# Nanobody binding to an IS150 InsJ-like protein

The target is the insertion element IS150 protein InsJ-like helix-turn-helix domain-containing protein from Flavobacteriales.

Target sequence: MEHKRPDYKRIYNDIIAEKYPHKSADCQGILEKKELSVLDIIKLNTLIFDNKDKETKVFNNRHRSYNKSGILEILDYQKKNKLNNTEVASHFNLSRSTITKWKKLFLQTRV

Starting nanobody, numbered sequentially along the chain: QVQLQESGGGLVQAGGSLRLSCAASGSTGTIAIMGWYRQAPGKEREFVATIKRDGSPIYADSVKGRFTISRDNAKNTVYLQMNSLKPEDTAVYYCAVLVRYGGPPIEYKQYWGQGTQVTVSS

Computed backbone of the complex, before any changes:
Amino acid sequence: MEHKRPDYKRIYNDIIAEKYPHKSADCQGILEKKELSVLDIIKLNTLIFDNKDKETKVFNNRHRSYNKSGILEILDYQKKNKLNNTEVASHFNLSRSTITKWKKLFLQTRV
Amino acid sequence: QVQLQESGGGLVQAGGSLRLSCAASGSTGTIAIMGWYRQAPGKEREFVATIKRDGSPIYADSVKGRFTISRDNAKNTVYLQMNSLKPEDTAVYYCAVLVRYGGPPIEYKQYWGQGTQVTVSS
């Protein structure tokens, strides 16, 4: 357990406290969870950034950082829901090539 | 454990003013954000105003120009000066704070007060 994961709860609370204090209450139902899923992170981005424009929402989702566990969570979601790469990419506002790249990385890693 | 105590609510006629206070006690962390929310009967809780430690405020559009938020960091107290009150401002007003606890790990916790009633008659 020595690998350090991004502390998304701290990162989002830091952003809220510095730039979006008016969004704090809306986000706490998610931020109080023990661990945040990738789906939780997508919802936080929507709540904080007021992504009412689909293009803005896609841009924000494309530029957030993912750790290994978040990537595996998305790939597990794809497997459980029997989605092809285009479908899962669309669901998470990612490019199809991002999904392909992630599968290539994790097909080489068994742990 | 943080305790929040609101005061200053009450009954006031339209056009009048009230000043709300909320004192936070028992915090071992840094209070990053202090703010006010309100909930009218049958409505969802809504944002009113927040203020960062540096004194930078943000207001809901519905209260801009009428309400002023301030904080005293030495007393861990936040204030809401409410001027030009309207019947639509009638609600229970809740104090809220976001506290940052130095790690490891660094953690944040949101705390809520019990609420204070503000009633604005026409």

All structures and binding effects here are model predictions, and experiments might show otherwise.

## CDR3 at target D14 and the framework at target P21

The first variant changes the binder's R to W at position 100 and Y to D at position 108, and comes out far behind the starting design in the prediction. Both original CDR3 residues engage target D14: R100 through a salt bridge, and Y108 through a hydrogen bond while resting against target N13 and D14. The variant has no reliable pose, plausibly because it removes a positive partner of D14 and brings a negative charge close.

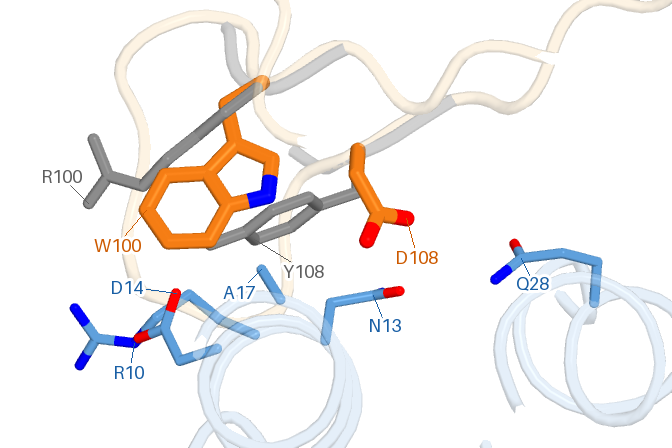
Y to D at position 108 and R to W at position 100, overlaid on the earlier pose, with old side chains gray, new ones orange and target residues, including R10, N13 and D14, blue. Dashes in these pictures mark polar contacts in a single prediction; the discussion ignores those that don't recur across predictions.

T to F at position 50 with Y to G at position 108 is expected to hurt badly. The binder's small T50 sits against target P21, where a phenyl ring may not fit, and glycine removes the side chain that meets target D14. No dependable complex emerges to separate these explanations.

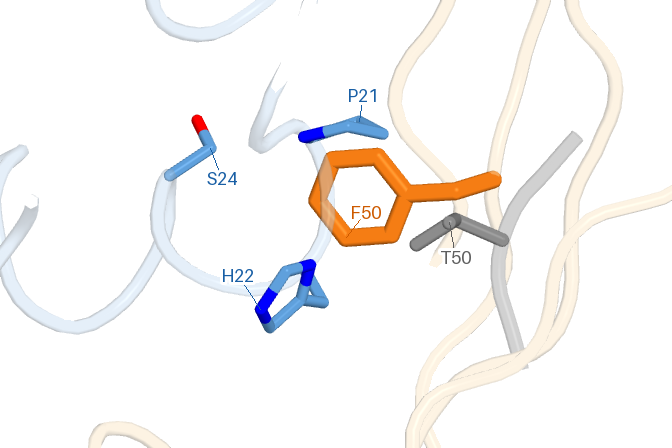
T to F at position 50, with target P21, H22 and S24.

Pairing T to V at position 50 with Y to Q at position 108 is inferior by the score. Valine is close to threonine in size, while glutamine can hydrogen-bond but has no ring to lay against target N13 and D14. Lost packing is a possible cause, though the pose is uncertain. The starting design remains the running best.

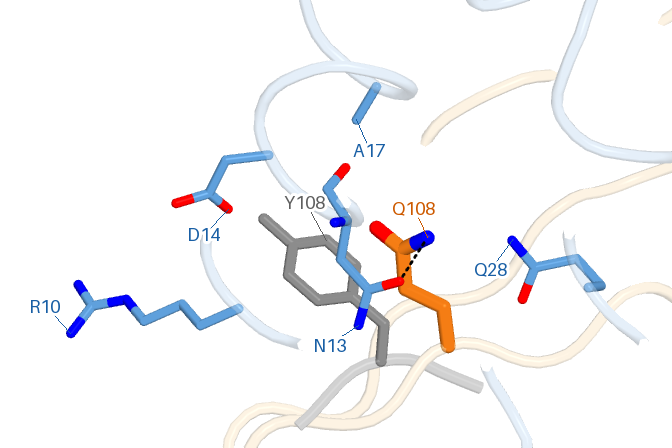
Y to Q at position 108, with target residues including N13 and D14.

## Around target A17, E18 and P21

In CDR1, A to V at position 32 and I to V at position 33 are together expected to enhance affinity. Binder residue 32 only grazes target A17 in either form. The shorter V33 keeps target A17 and P21 but lets go of I16. Elsewhere, binder L98 gains packing against target A17, and binder Q110 against target S24, suggesting that the surfaces settle together better. Both mutations enter the running best.

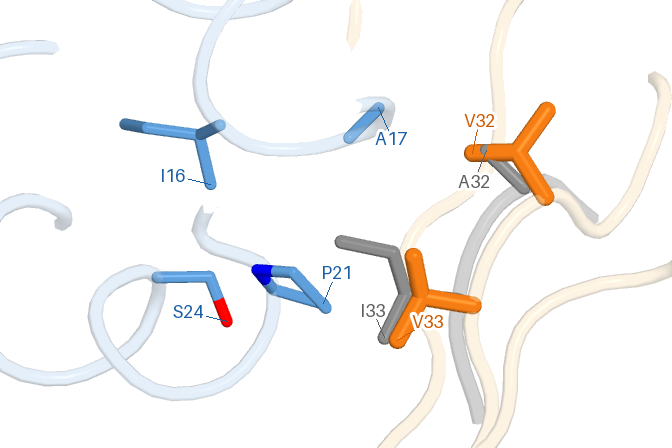
I to V at position 33 and A to V at position 32, with target I16, A17, P21 and S24.

With I to L at position 58 and L to M at position 98, the design comes out behind in the prediction. Binder L58 holds target H22 but loses P21, while the flexible M98 reaches beyond target A17 to N13 and I16. Touching more of the target at one position evidently does not ensure an overall gain.

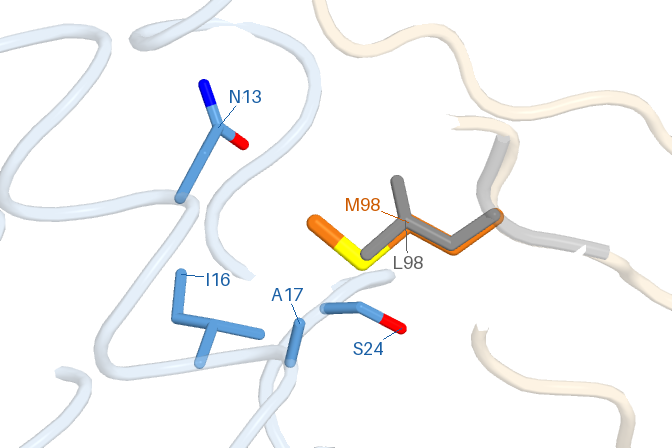
L to M at position 98, with target N13, I16, A17 and S24.

K to I at position 52 plus L to P at position 98 is expected to reduce affinity sharply. Binder K52 lies against target E18 and P21, forming a salt bridge with E18 and a hydrogen bond to its backbone. Isoleucine's side chain can make neither bond, and proline may distort the base of CDR3 near target A17. The variant cannot be placed with confidence.

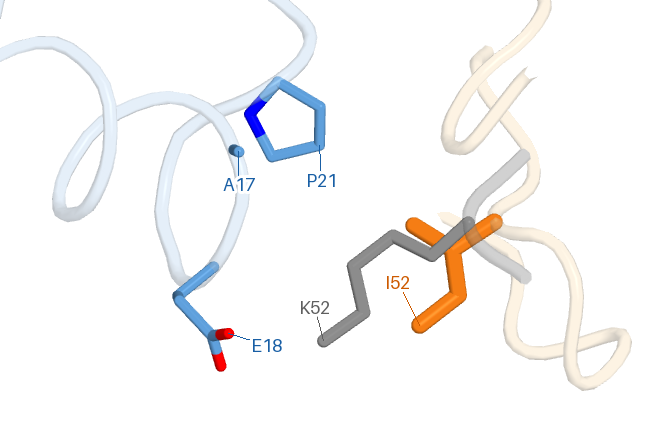
K to I at position 52, with target A17, E18 and P21.

## CDR3 from target R10 to Q28, and CDR2 at target H22

Changing Y to Q at position 108 and Q to S at position 110 gives a variant that is far inferior by the score. In the running best, Q110 hydrogen-bonds to target S24 and rests on S24 and Q28. Serine may be too short for this, and the ring against target D14 is gone too. The resulting pose is unresolved.

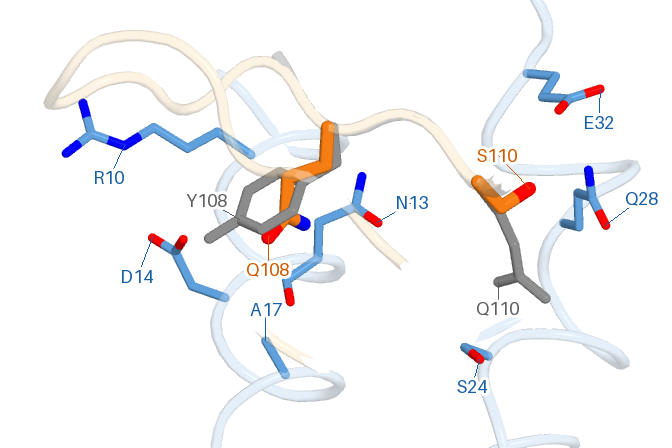
Y to Q at position 108 and Q to S at position 110, overlaid on the earlier pose, with target residues including N13, D14, S24 and Q28.

I to V at position 58 with Q to R at position 110 comes out ahead in the prediction. Binder R110 keeps the hydrogen bond to target S24 and the contact with Q28, and adds hydrogen bonds to target N13 and the S24 backbone. Binder V58 touches only target H22, while binder V33 and K52 lose their packing against target A17 and E18, respectively. Arginine's reach and multiple donors may outweigh these losses, although neither mutation is tested alone. Both are carried forward.

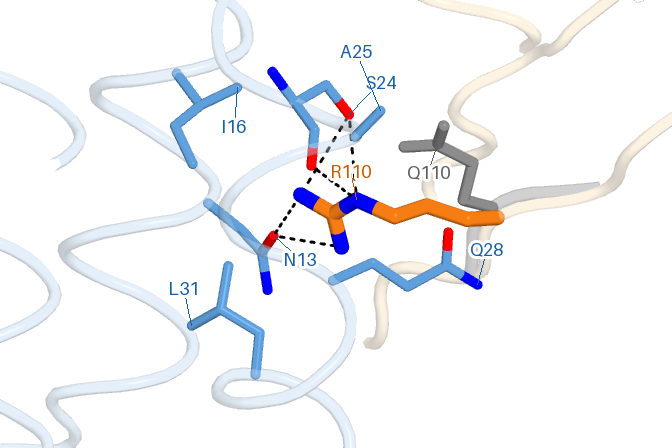
Q to R at position 110, with target residues including N13, S24 and Q28.

Together, V to S at position 58 and I to Y at position 106 are expected to hurt greatly. Binder V58 and I106 offer nonpolar surfaces to target H22 and R10, respectively. Serine may be too small and polar, or tyrosine too bulky, but there is no trustworthy structure to decide.

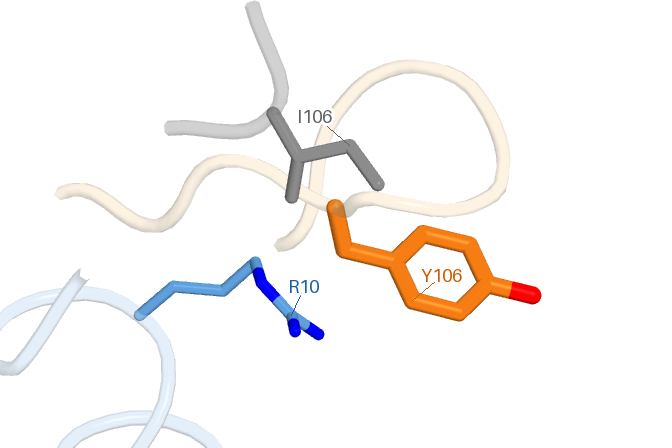
I to Y at position 106, with target R10.

A variant with Y to Q at position 108 and R to I at position 110 falls far behind in the prediction. Isoleucine cannot replace arginine's hydrogen bonds to target N13 and S24, and glutamine lacks tyrosine's flat face. Weakening both of these contacts with target N13 may be why no clear binding mode appears.

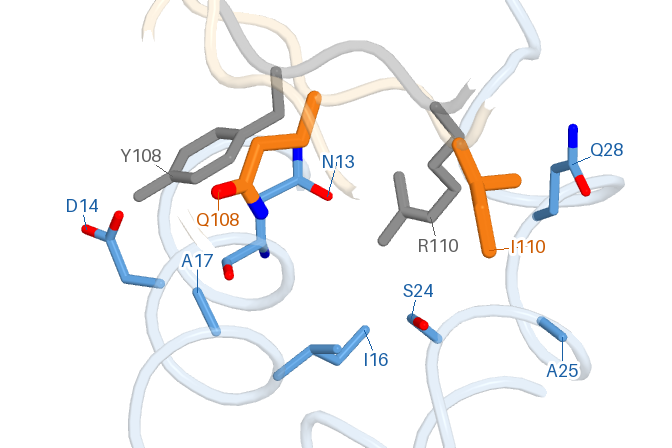
R to I at position 110 and Y to Q at position 108, with target residues including N13, D14, S24 and Q28.

## CDR1 and the length of CDR3

V to I at position 33 combined with L to F at position 98 is expected to reduce affinity substantially. Binder V33 meets target P21 and binder L98 meets target A17, but their replacements cannot be reliably located. The starting design accommodates I33, so crowding by the phenyl ring, alone or with isoleucine, is a reasonable guess.

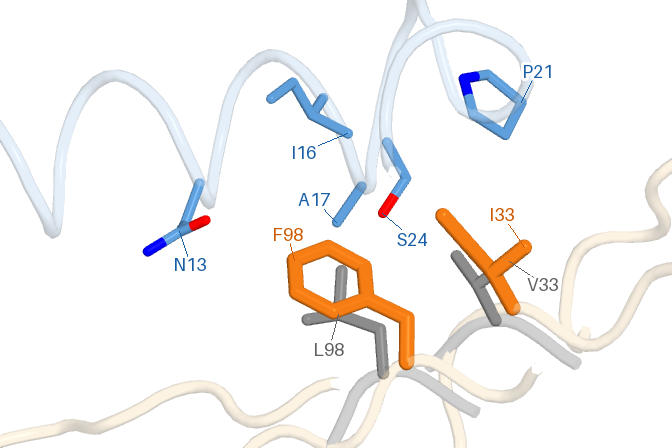
L to F at position 98 and V to I at position 33, with target residues including I16, A17 and P21.

G to D at position 102 combined with E to T at position 107 is superior by the score. Neither CDR3 position makes lasting contact with the target before or after, so the contacts do not explain the gain. An effect on loop shape or charge placement is possible. Both mutations join the running best.

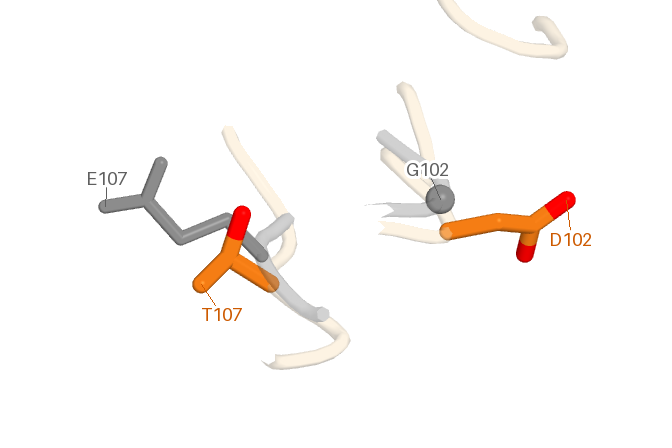
G to D at position 102 and E to T at position 107, with no target residue near enough to draw.

Mutating V to R at position 33 and R to W at position 100 leaves the design far behind in the prediction. In the running best, R100 sits near the like-charged target R10 and no longer forms its salt bridge with target D14. Tryptophan would remove that repulsion, but its bulk, or a long charged residue replacing valine against target P21, may cost more. The pose is uncertain.

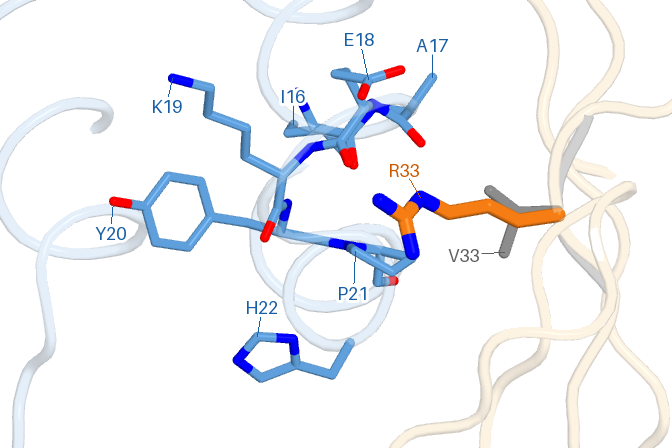
V to R at position 33, overlaid on the earlier pose, with target residues including A17, E18 and P21.

## The two sides of CDR3

L to P at position 98 with Y to D at position 108 is expected to hurt severely. Proline may bend the backbone where binder L98 meets target A17, and aspartate replaces a hydrogen-bond donor to target D14 with a like charge. No convincing complex is modelled.

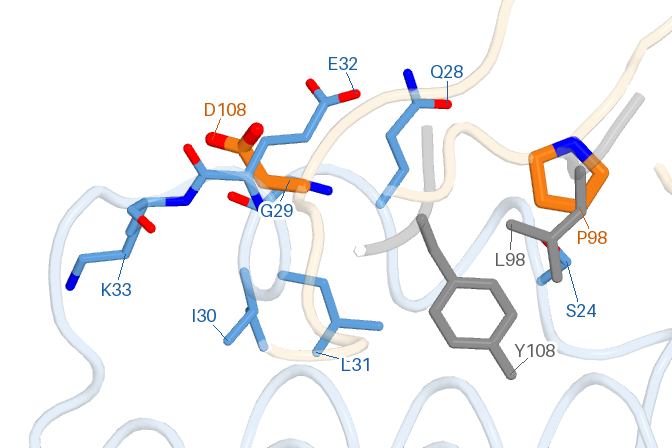
Y to D at position 108 and L to P at position 98, overlaid on the earlier pose, with target residues including S24, Q28 and E32.

The pair R to K at position 100 and R to T at position 110 is markedly inferior by the score. Binder K100 keeps a positive charge near target R10. Binder T110 still touches target Q28 but loses the hydrogen bonds to N13 and S24. Target E32 gains a backbone hydrogen bond from T110 and a salt bridge with binder K109, which apparently do not compensate.

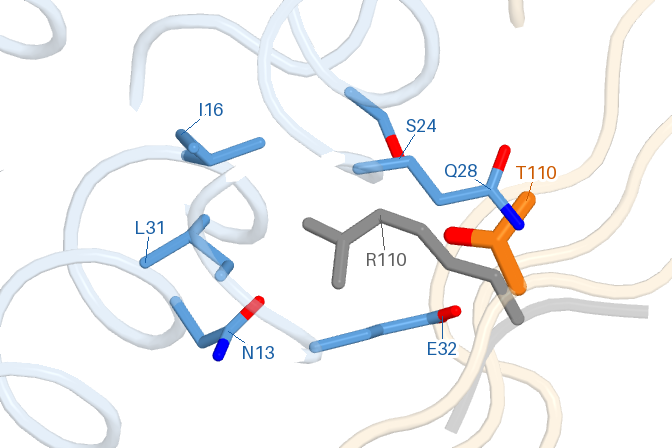
R to T at position 110, with target residues including N13, S24, Q28 and E32.

L to T at position 98 with R to D at position 110 is expected to reduce affinity strongly. Threonine offers target A17 less nonpolar surface, and the short, negative aspartate cannot donate arginine's hydrogen bonds to target N13 and S24. Either could matter, and the variant has no well-defined pose.

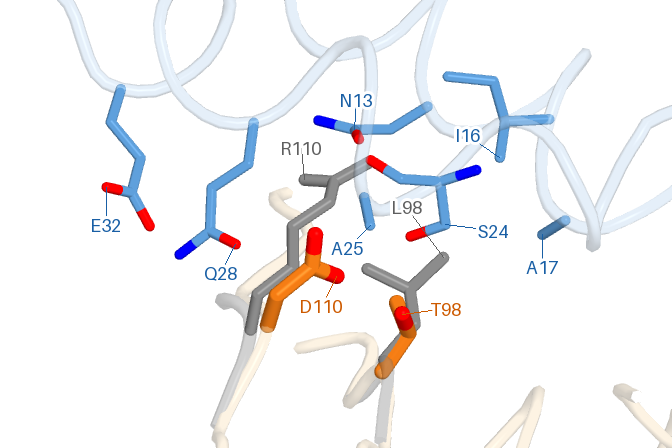
R to D at position 110 and L to T at position 98, overlaid on the earlier pose, with target residues including N13, A17, S24 and Q28.

## The whole interface

The overall best design carries V32, V33, V58, D102, T107 and R110. It comes out far ahead of the start in the prediction, with moderate confidence in its modelled interface.

Final sequence: QVQLQESGGGLVQAGGSLRLSCAASGSTGTIVVMGWYRQAPGKEREFVATIKRDGSPVYADSVKGRFTISRDNAKNTVYLQMNSLKPEDTAVYYCAVLVRYDGPPITYKRYWGQGTQVTVSS

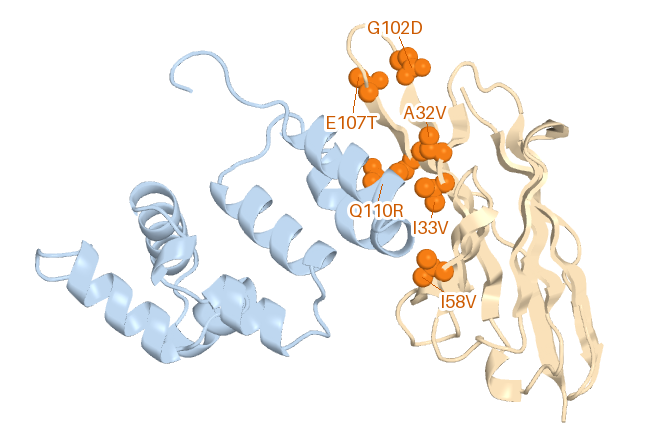
The final complex, with the target pale blue, the binder pale orange and side chains that differ from the start as orange spheres.

The predictions favor a binder that lays polar anchors along the target's helices: a long hydrogen-bond donor, R110, for target N13 and S24; an aromatic donor, Y108, for target N13 and D14; and K52 for the backbone of target E18.

Around these, they favor modestly sized, mostly nonpolar side chains: V33 and T50 on target P21, V58 on target H22, L98 on target A17 and I106 on target R10. Framework aromatics, never varied here, complete the surface, with F47 on target H22, Y37 and W112 on target A25, and W112 also hydrogen-bonding to target Q28.

The predictions disfavor variants that replace binder Y108 or L98, put S, T, I or D at position 110, or add bulk at positions 33, 50 or 106. Because every mutation comes paired with another, these preferences for individual positions remain inferences.